# Design review: a nanobody against a mycobacterial chagasin-domain protein

Target sequence: MALSLTERDDGRRIDVRVGDTIELRLPENAPAGYRWGVDSLDERLLELTETYGDYPGATGSAGVACFQLRVRAPGESVLRLDYRRSWEGDAGVLTRFSVEIAASSE

Starting nanobody (VHH): EVQLVESGGGVVQPGGSLRLSCAASGFTDIDNAVYWYRQAAGIERELIATIAGGGLIDYVDSVKGRFTISRDNSENTMYLQMNSLRAEDTGLYYCARRTWYPALEIYWGQGTLVTVSS

Folding the sequences together gives this model.
């Protein structure tokens, strides 16, 4: 199964199965220097397979950060991403996105 | 327009408690997530407590077990209950709301001052 998650899913419990793929799409203002980054991911449960930006408009426009994941094992974990300017390190986390992933066997 | 007004700050001794309130008005196109931030002198504003739109609650480690974020049924008033206060909790406390569109933005209140001193 392929699941699509967006900002509307923030703070929700997401039921998945081993072998499922997840595409997470979050609004992002990369021209202003802000980026979504993974803060907490249980690598036993989830594999991050790809990250990219989707910026279809004019240069300097806001766009979408995309994260592709695969469910590797059963279990429960919170996937958490931080939104910050990359040059500020842990200081300056502006906001977060979190979902509880509940994975069951195939 | 979005307006956020914090209240409940004050001076308290170490080990004491305070309850902060945040009144919110003027919301359109804003998700249900609620946030508390704090800022100590000379430090960048720090996100300390969140109720995400889907209900998941999160805290930074330095306040976990001592602070409780909540909101009323109307979601127009949010609270931060602060227990077992320490000197390092001194700072300006802000409530905040978030919009996703057209771009991700955070709306801040003016802040309420919390001073923890013996």
């Amino acid at each position: 199964m392929a699941l699509s998650l967006t900002e509307r899913d923030d703070g929700r419990r997401i039921d998945v199965r081993v072998g499922d793929t997840i595409e997470l799409r979050l609004p992002e203002n990369a021209p202003a220097g802000y980026r979504w980054g993974v803060d907490s991911l249980d690598e036993r449960l989830l594999e991050l397979t790809e990250t990219y930006g989707d910026y279809p408009g004019a240069t300097g426009s806001a766009g979408v950060a995309c994260f592709q994941l695969r469910v590797r094992a059963p279990g429960e974990s919170v996937l958490r991403l931080d939104y910050r300017r990359s040059w500020e390190g842990d200081a300056g986390v502006l906001t977060r996105f979190s979902v509880e992933i509940a994975a069951s066997s195939e | 327009e979005v307006q956020l007004v914090e209240s409940g700050g004050g001076v308290v001794q170490p080990g004491g408690s305070l309850r902060l309130s945040c009144a919110a008005s003027g919301f359109t196109d804003i998700d249900n997530a609620v946030y508390w931030y704090r800022q100590a002198a000379g430090i960048e504003r720090e996100l300390i407590a969140t109720i995400a739109g889907g209900g998941l609650i999160d805290y930074v480690d330095s306040v976990k077990g001592r602070f409780t974020i909540s909101r009323d049924n109307s979601e127009n008033t949010m609270y931060l209950q602060m227990n077992s206060l320490r000197a390092e909790d001194t700072g300006l406390y802000y409530c905040a709301r978030r919009t996703w569109y057209p771009a991700l933005e955070i709306y801040w209140g003016q802040g309420t001052l919390v001073t923890v001193s013996s």

The target was a proteinase inhibitor I42 chagasin domain-containing protein from Mycobacteriaceae. Its site combined an acidic stretch (helical E7, then loop residues D10 and G11), the rings of P27, W36 and Y83, and a strand running through L94, T95, R96 and S98. The nanobody's CDR2 lay against the D10 loop, CDR3 reached from the acidic stretch across the rings to the strand, and framework residues also met the strand.

Residues are numbered sequentially along each chain, without an antibody scheme. All structures and effects on binding were computed, and none was measured. Each step was built on and compared with the best design so far, called the reference.

## CDR2 at the G11 loop

In step 1, L56N was predicted to diminish binding greatly. Binder L56 had rested against target G11 and S98 and shared a backbone hydrogen bond with G11. Asparagine is similar in size but polar, so it may have covered this surface poorly. The variant could not be placed reliably on the target, leaving that explanation unconfirmed.

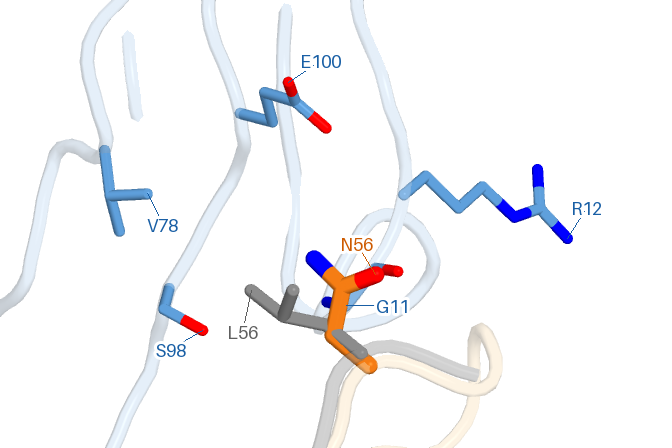
L56N near target G11, V78 and S98, with the old side chain gray, the new one orange and target residues blue. The close-ups each come from a single predicted structure, whose polar contacts are dashed; the text goes by what most predictions agree on, which may be fewer bonds.

## CDR3 and CDR2 around the acidic stretch

Step 2, R98E/W100L, made predicted binding much weaker. Binder R98 had formed a salt bridge with target D10 and hydrogen bonds to T95 and the R96 backbone, while binder W100 had covered target E7, P27 and W36. No dependable binding mode emerged. Glutamate probably repelled D10, and leucine offered less surface than tryptophan, but their effects could not be separated.

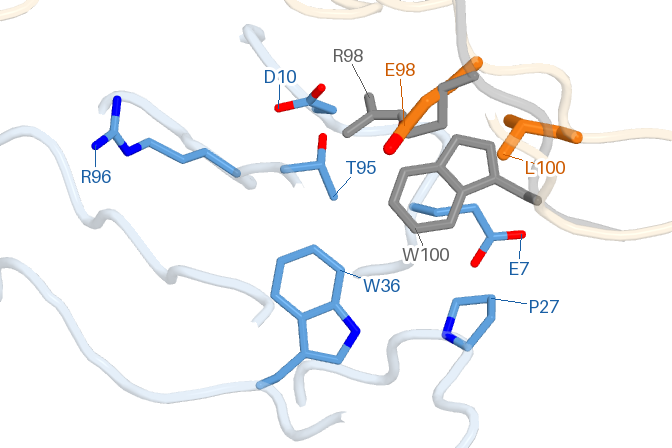
R98E/W100L laid onto the earlier pose, with target E7, D10, W36 and T95.

W100Y/A103N, in step 3, was computed to be unfavorable. Tyrosine still met target E7 and P27 but missed W36, and neighboring binder Y101 lost its packing against E7. The new asparagine only grazed target A62, where alanine had had no steady partner. A single ring may have been too small to span the patch that tryptophan covered.

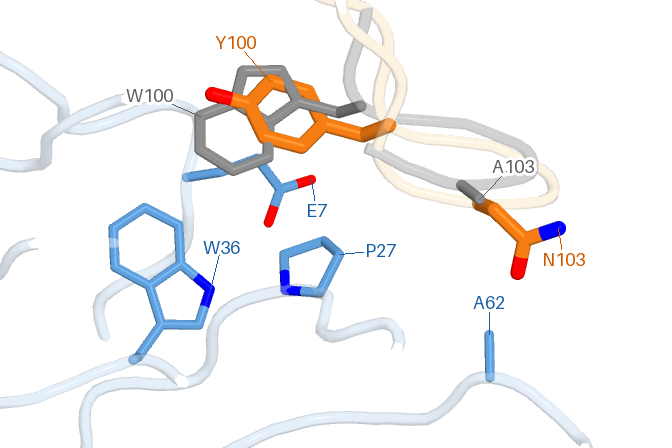
W100Y/A103N with target E7, P27, W36 and A62.

With W100L/L104K in step 4, predicted binding was far weaker. The variant had no reliable placement. Both mutations altered residues facing the target's rings, since binder L104 had leaned on target Y83. Shrinking one side chain and charging the other plausibly spoiled a largely nonpolar fit.

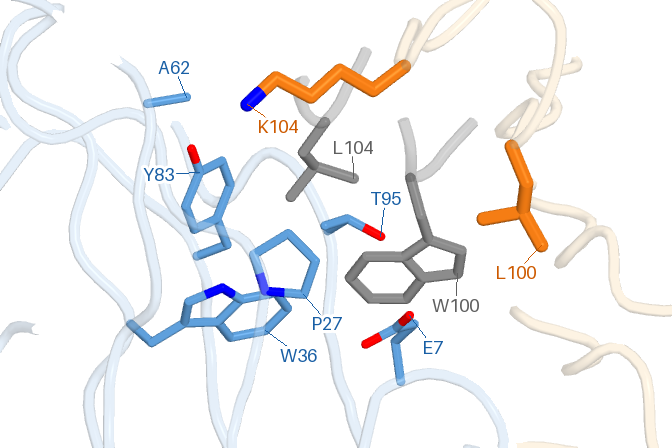
W100L/L104K laid onto the earlier pose, with target P27, W36 and Y83.

Step 5, A52S/W100F, was predicted to diminish binding. Phenylalanine kept target E7 and P27 but fell short of W36. Binder A52 had sat against target D10, whereas serine only brushed D10 and G11. The nanobody shifted, and its L56 lost the backbone hydrogen bond to target G11. Either mutation could have been responsible.

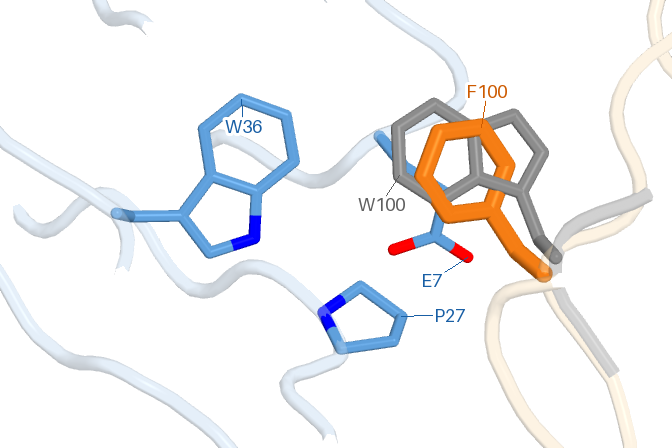
W100F with target E7, P27 and W36.

A52S/W100Y, in step 6, was computed to be unfavorable. The nanobody adopted a different pose: tyrosine lay against target V38, L41 and L48 and hydrogen-bonded to E43 and T51, while serine scarcely reached E43. These new contacts apparently did not make up for leaving the original site.

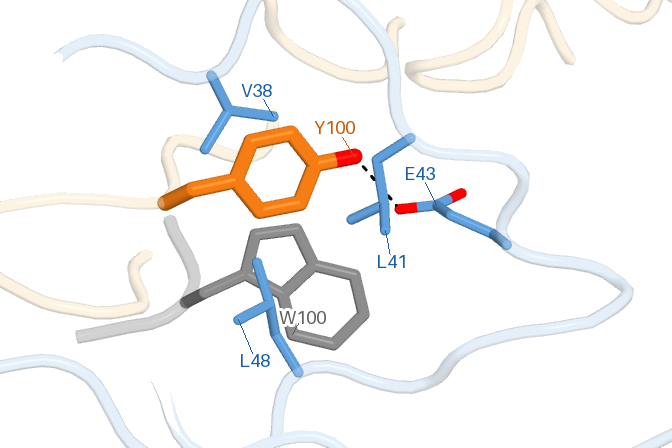
W100Y with target V38, L41, E43 and L48, the old binder laid onto the new pose.

## The base of CDR3 at L94

In step 7, I106V was predicted to boost binding, and this variant became the reference. Valine, one carbon smaller, rested on target L94 as isoleucine had. Over in CDR2, the backbone of binder G53 gained a hydrogen bond to target D10. The smaller side chain may have let the nanobody settle better, though the local contacts did not explain the gain.

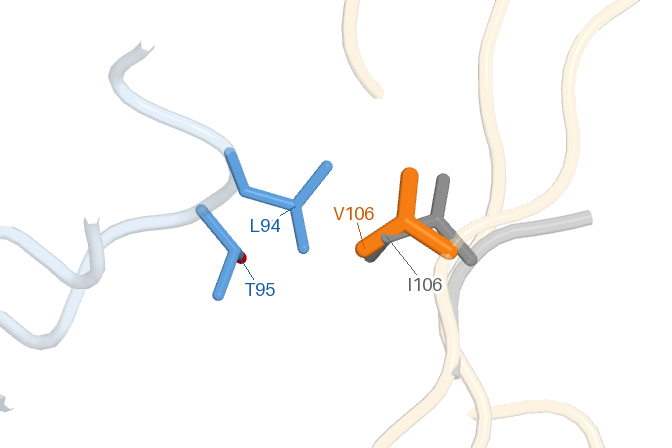
I106V with target L94 and T95.

## The binder loops facing D10 and W36

Step 8, A52R/G54D, was computed to be strongly unfavorable. Binder A52 had fitted against target D10, and binder G54 had shared a backbone hydrogen bond with it. The nanobody moved to another pose, with arginine against target S40 and the like-charged R80. Aspartate formed a salt bridge with target R96 but also sat beside acidic D39. The close approach to D10 probably left little room for larger, charged residues.

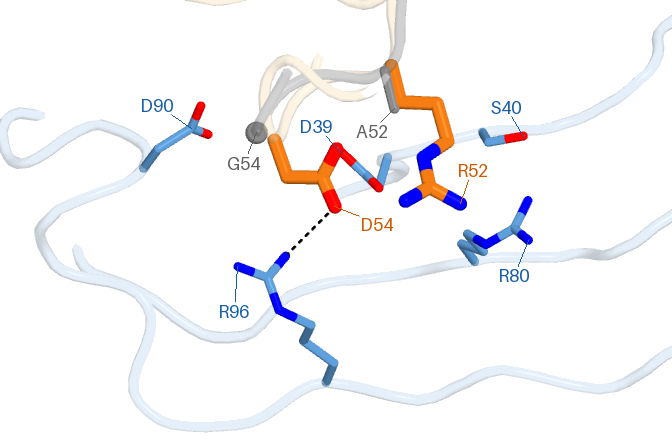
A52R/G54D with target D39, S40, R80 and R96, the old binder laid onto the new pose.

For A52P/W100Y in step 9, predicted binding was much weaker. Proline made no lasting contact with the target, and the pose changed, again putting tyrosine among target V38, L41, E43 and L48. Tyrosine had stayed at the original site in step 3, which suggested that changing binder A52 as well helped to dislodge the nanobody.

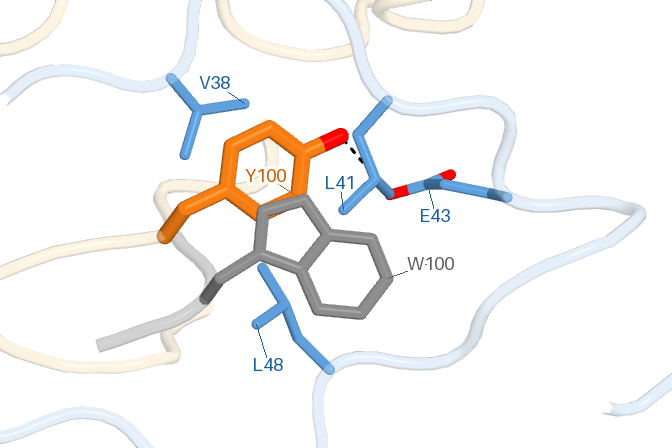
W100Y beside target V38, L41, E43 and L48, with the old binder overlaid on the new pose.

## The CDR3 tip at P27 and Y83

Step 10, Y101E/L104P, was predicted to boost binding, and both mutations joined I106V in the reference. Binder L104 had by then touched target W36, Y83 and T95. Proline met P27, W36 and Y83, and adjacent binder A103 gained contact with target E28 and N29. Proline restricts the backbone and may have held the tip against this surface. The gain came despite losses: glutamate gave up the tyrosine's hydrogen bond and packing with target E7, and binder D58 lost a salt bridge to target R96.

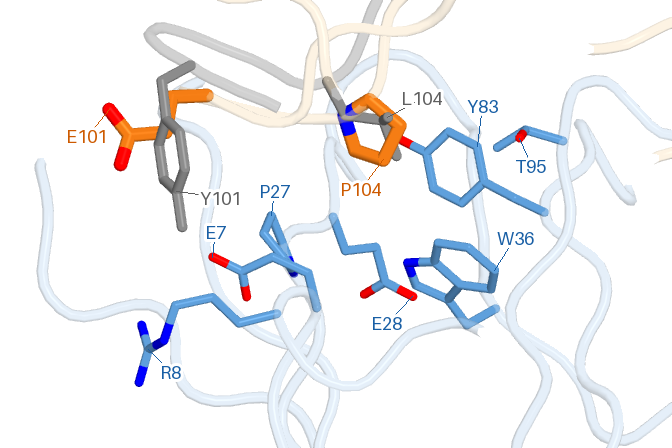
Y101E/L104P with target E7, P27, E28, W36 and Y83.

## The salt bridges to D10 and R80

D58I/R98M, in step 11, was predicted to diminish binding sharply. Binder D58 had paired with target R80, and isoleucine only skimmed R80 and S98. Methionine still lay on target T95 but lacked the arginine's salt bridge to D10 and its hydrogen bonds to the strand. Binder W100 gained target F97, while binder A103 lost target E28. Nonpolar side chains seemed poor substitutes for these charge pairs, though neither mutation was tested alone.

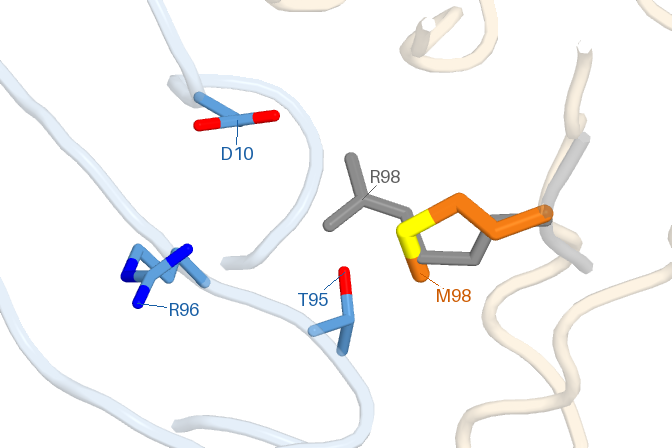
R98M with target D10, T95 and R96.

## Side-chain packing in CDR2 and CDR3

In step 12, L56V/A103D was computed to be highly unfavorable. Valine kept the backbone hydrogen bond and packing with target G11 but no longer reached V78 or S98. Aspartate hydrogen-bonded to target N29 and touched A62, but lost the alanine's contact with E28. The cost may have come from the shorter reach, from placing an acid near target E28, or from both.

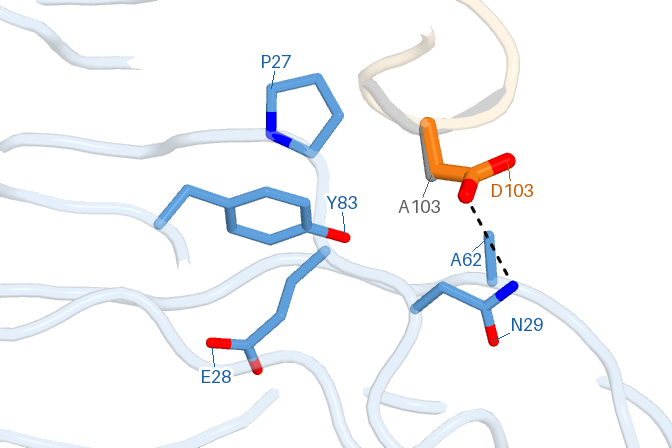
A103D with target E28, N29 and A62.

Predicted binding was weaker with W100I in step 13. Tryptophan had spanned target E7, D10, P27 and W36, and isoleucine retained only E7 and P27. A new contact between binder L47 and target T95 did not compensate. As the only step to change binder position 100 alone, this gave the clearest sign that the broad indole ring mattered.

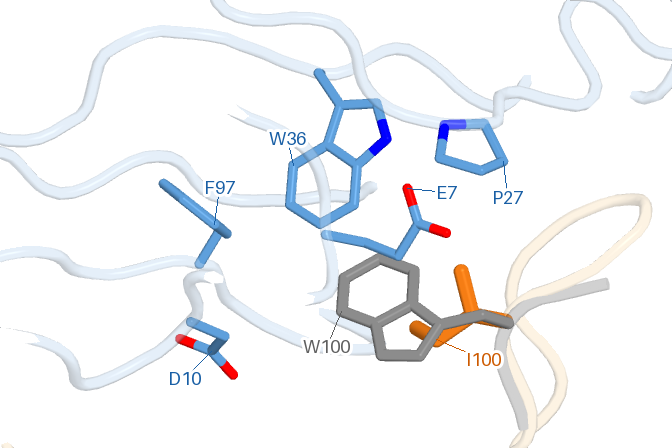
W100I with target E7, D10, P27 and W36.

Step 14, P104L, was computed to be unfavorable. Restoring leucine traded target P27 for T95, and binder A103 came away from target E28 and N29. Binder E44 also drew near the like-charged target E88. Because binder E101 remained, this step isolated the benefit of proline, which probably lay partly in positioning its neighbor.

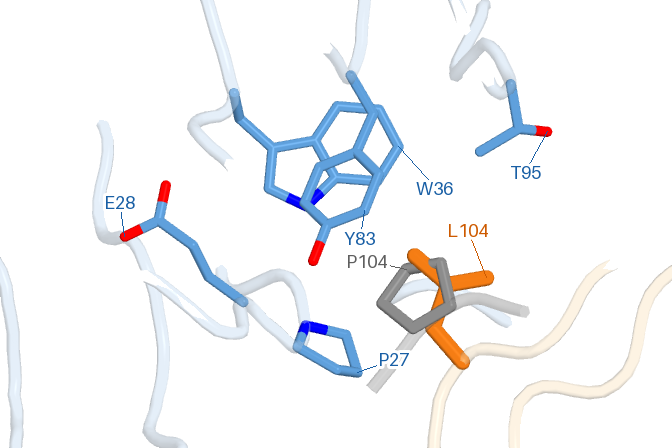
P104L with target P27, E28, W36, Y83 and T95.

A52G/P104L, in step 15, was predicted to diminish binding. Leucine touched only target Y83 and T95, and binder A103 again lost E28 and N29. Glycine, lacking the alanine's methyl group, made only faint contact with target D10 and G11. Binder G53 gained a backbone hydrogen bond with target D10, and binder L56 reached target V99. Since P104L alone had been unfavorable, the effect of A52G remained unclear.

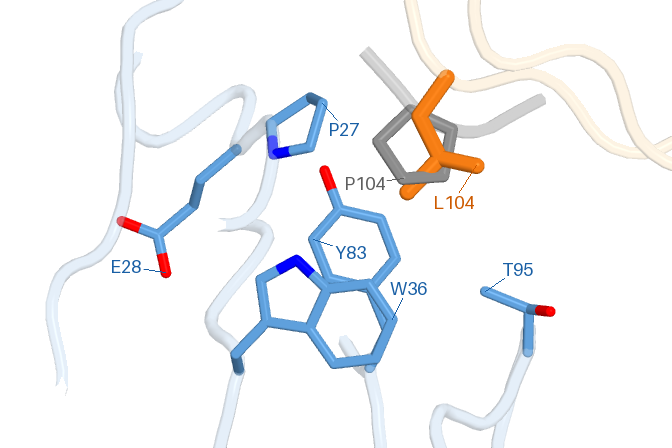
P104L beside target P27, W36, Y83 and T95.

## The CDR2 glycine turn

With G55L in step 16, predicted binding was far weaker. Binder G55 had hardly touched target G11, and leucine found no steady partner. The flanking binder residues G54 and L56 lost their backbone hydrogen bonds to target D10 and G11, although L56 gained contact with V99. Binder E44 again approached target E88. Glycine probably allowed a turn shape that leucine could not easily adopt, making it important despite its slight direct contact.

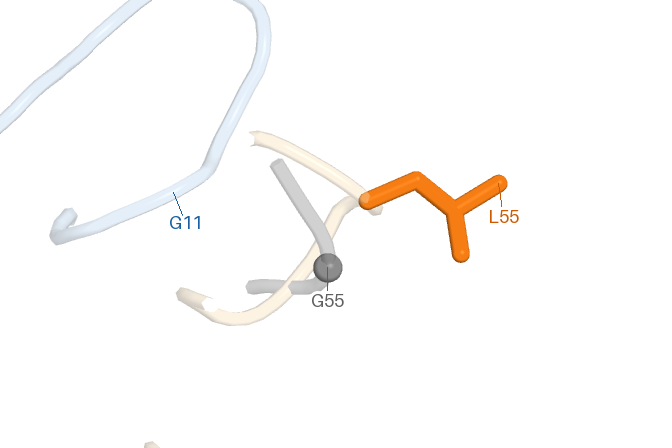
G55L with target G11.

## The whole interface

The best design was the reference from step 10, carrying Y101E/L104P/I106V. Its predicted binding was stronger than that of the starting nanobody, and its interface was modelled with moderate confidence.

Final sequence: EVQLVESGGGVVQPGGSLRLSCAASGFTDIDNAVYWYRQAAGIERELIATIAGGGLIDYVDSVKGRFTISRDNSENTMYLQMNSLRAEDTGLYYCARRTWEPAPEVYWGQGTLVTVSS

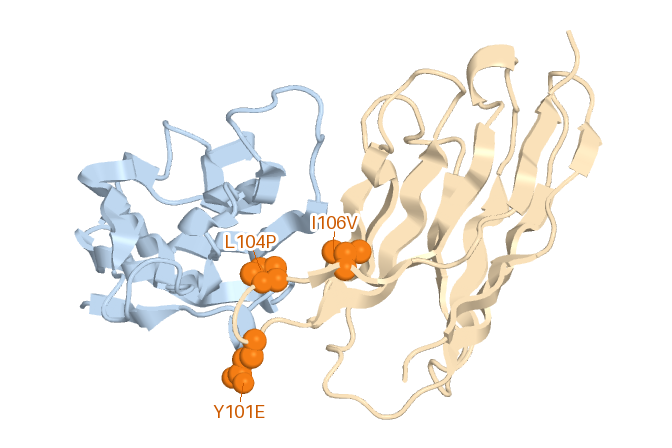
The final complex, with the target pale blue, the binder pale orange and side chains that differ from the start as orange spheres.

The predictions favored a compact CDR2 paired backbone to backbone with target D10 and G11, with small residues at binder positions 52 and 54, glycine at 55 and a leucine at 56 long enough to reach target V78 and S98. They also favored complementary charges, with binder R98 facing target D10 and binder D58 facing target R80.

Over the target's P27, W36 and Y83, the preferred binder had tryptophan at 100 and proline at 104, with alanine retained at 103. Valine at binder position 106 suited target L94, and tyrosine at 101 could be given up alongside the proline. The changes to avoid were a smaller side chain at binder position 100, a polar one at 56 and bulk in the glycine turn. Paired mutations also argued, less directly, against shortening L56, removing the salt bridges or adding charge at binder positions 103 and 104.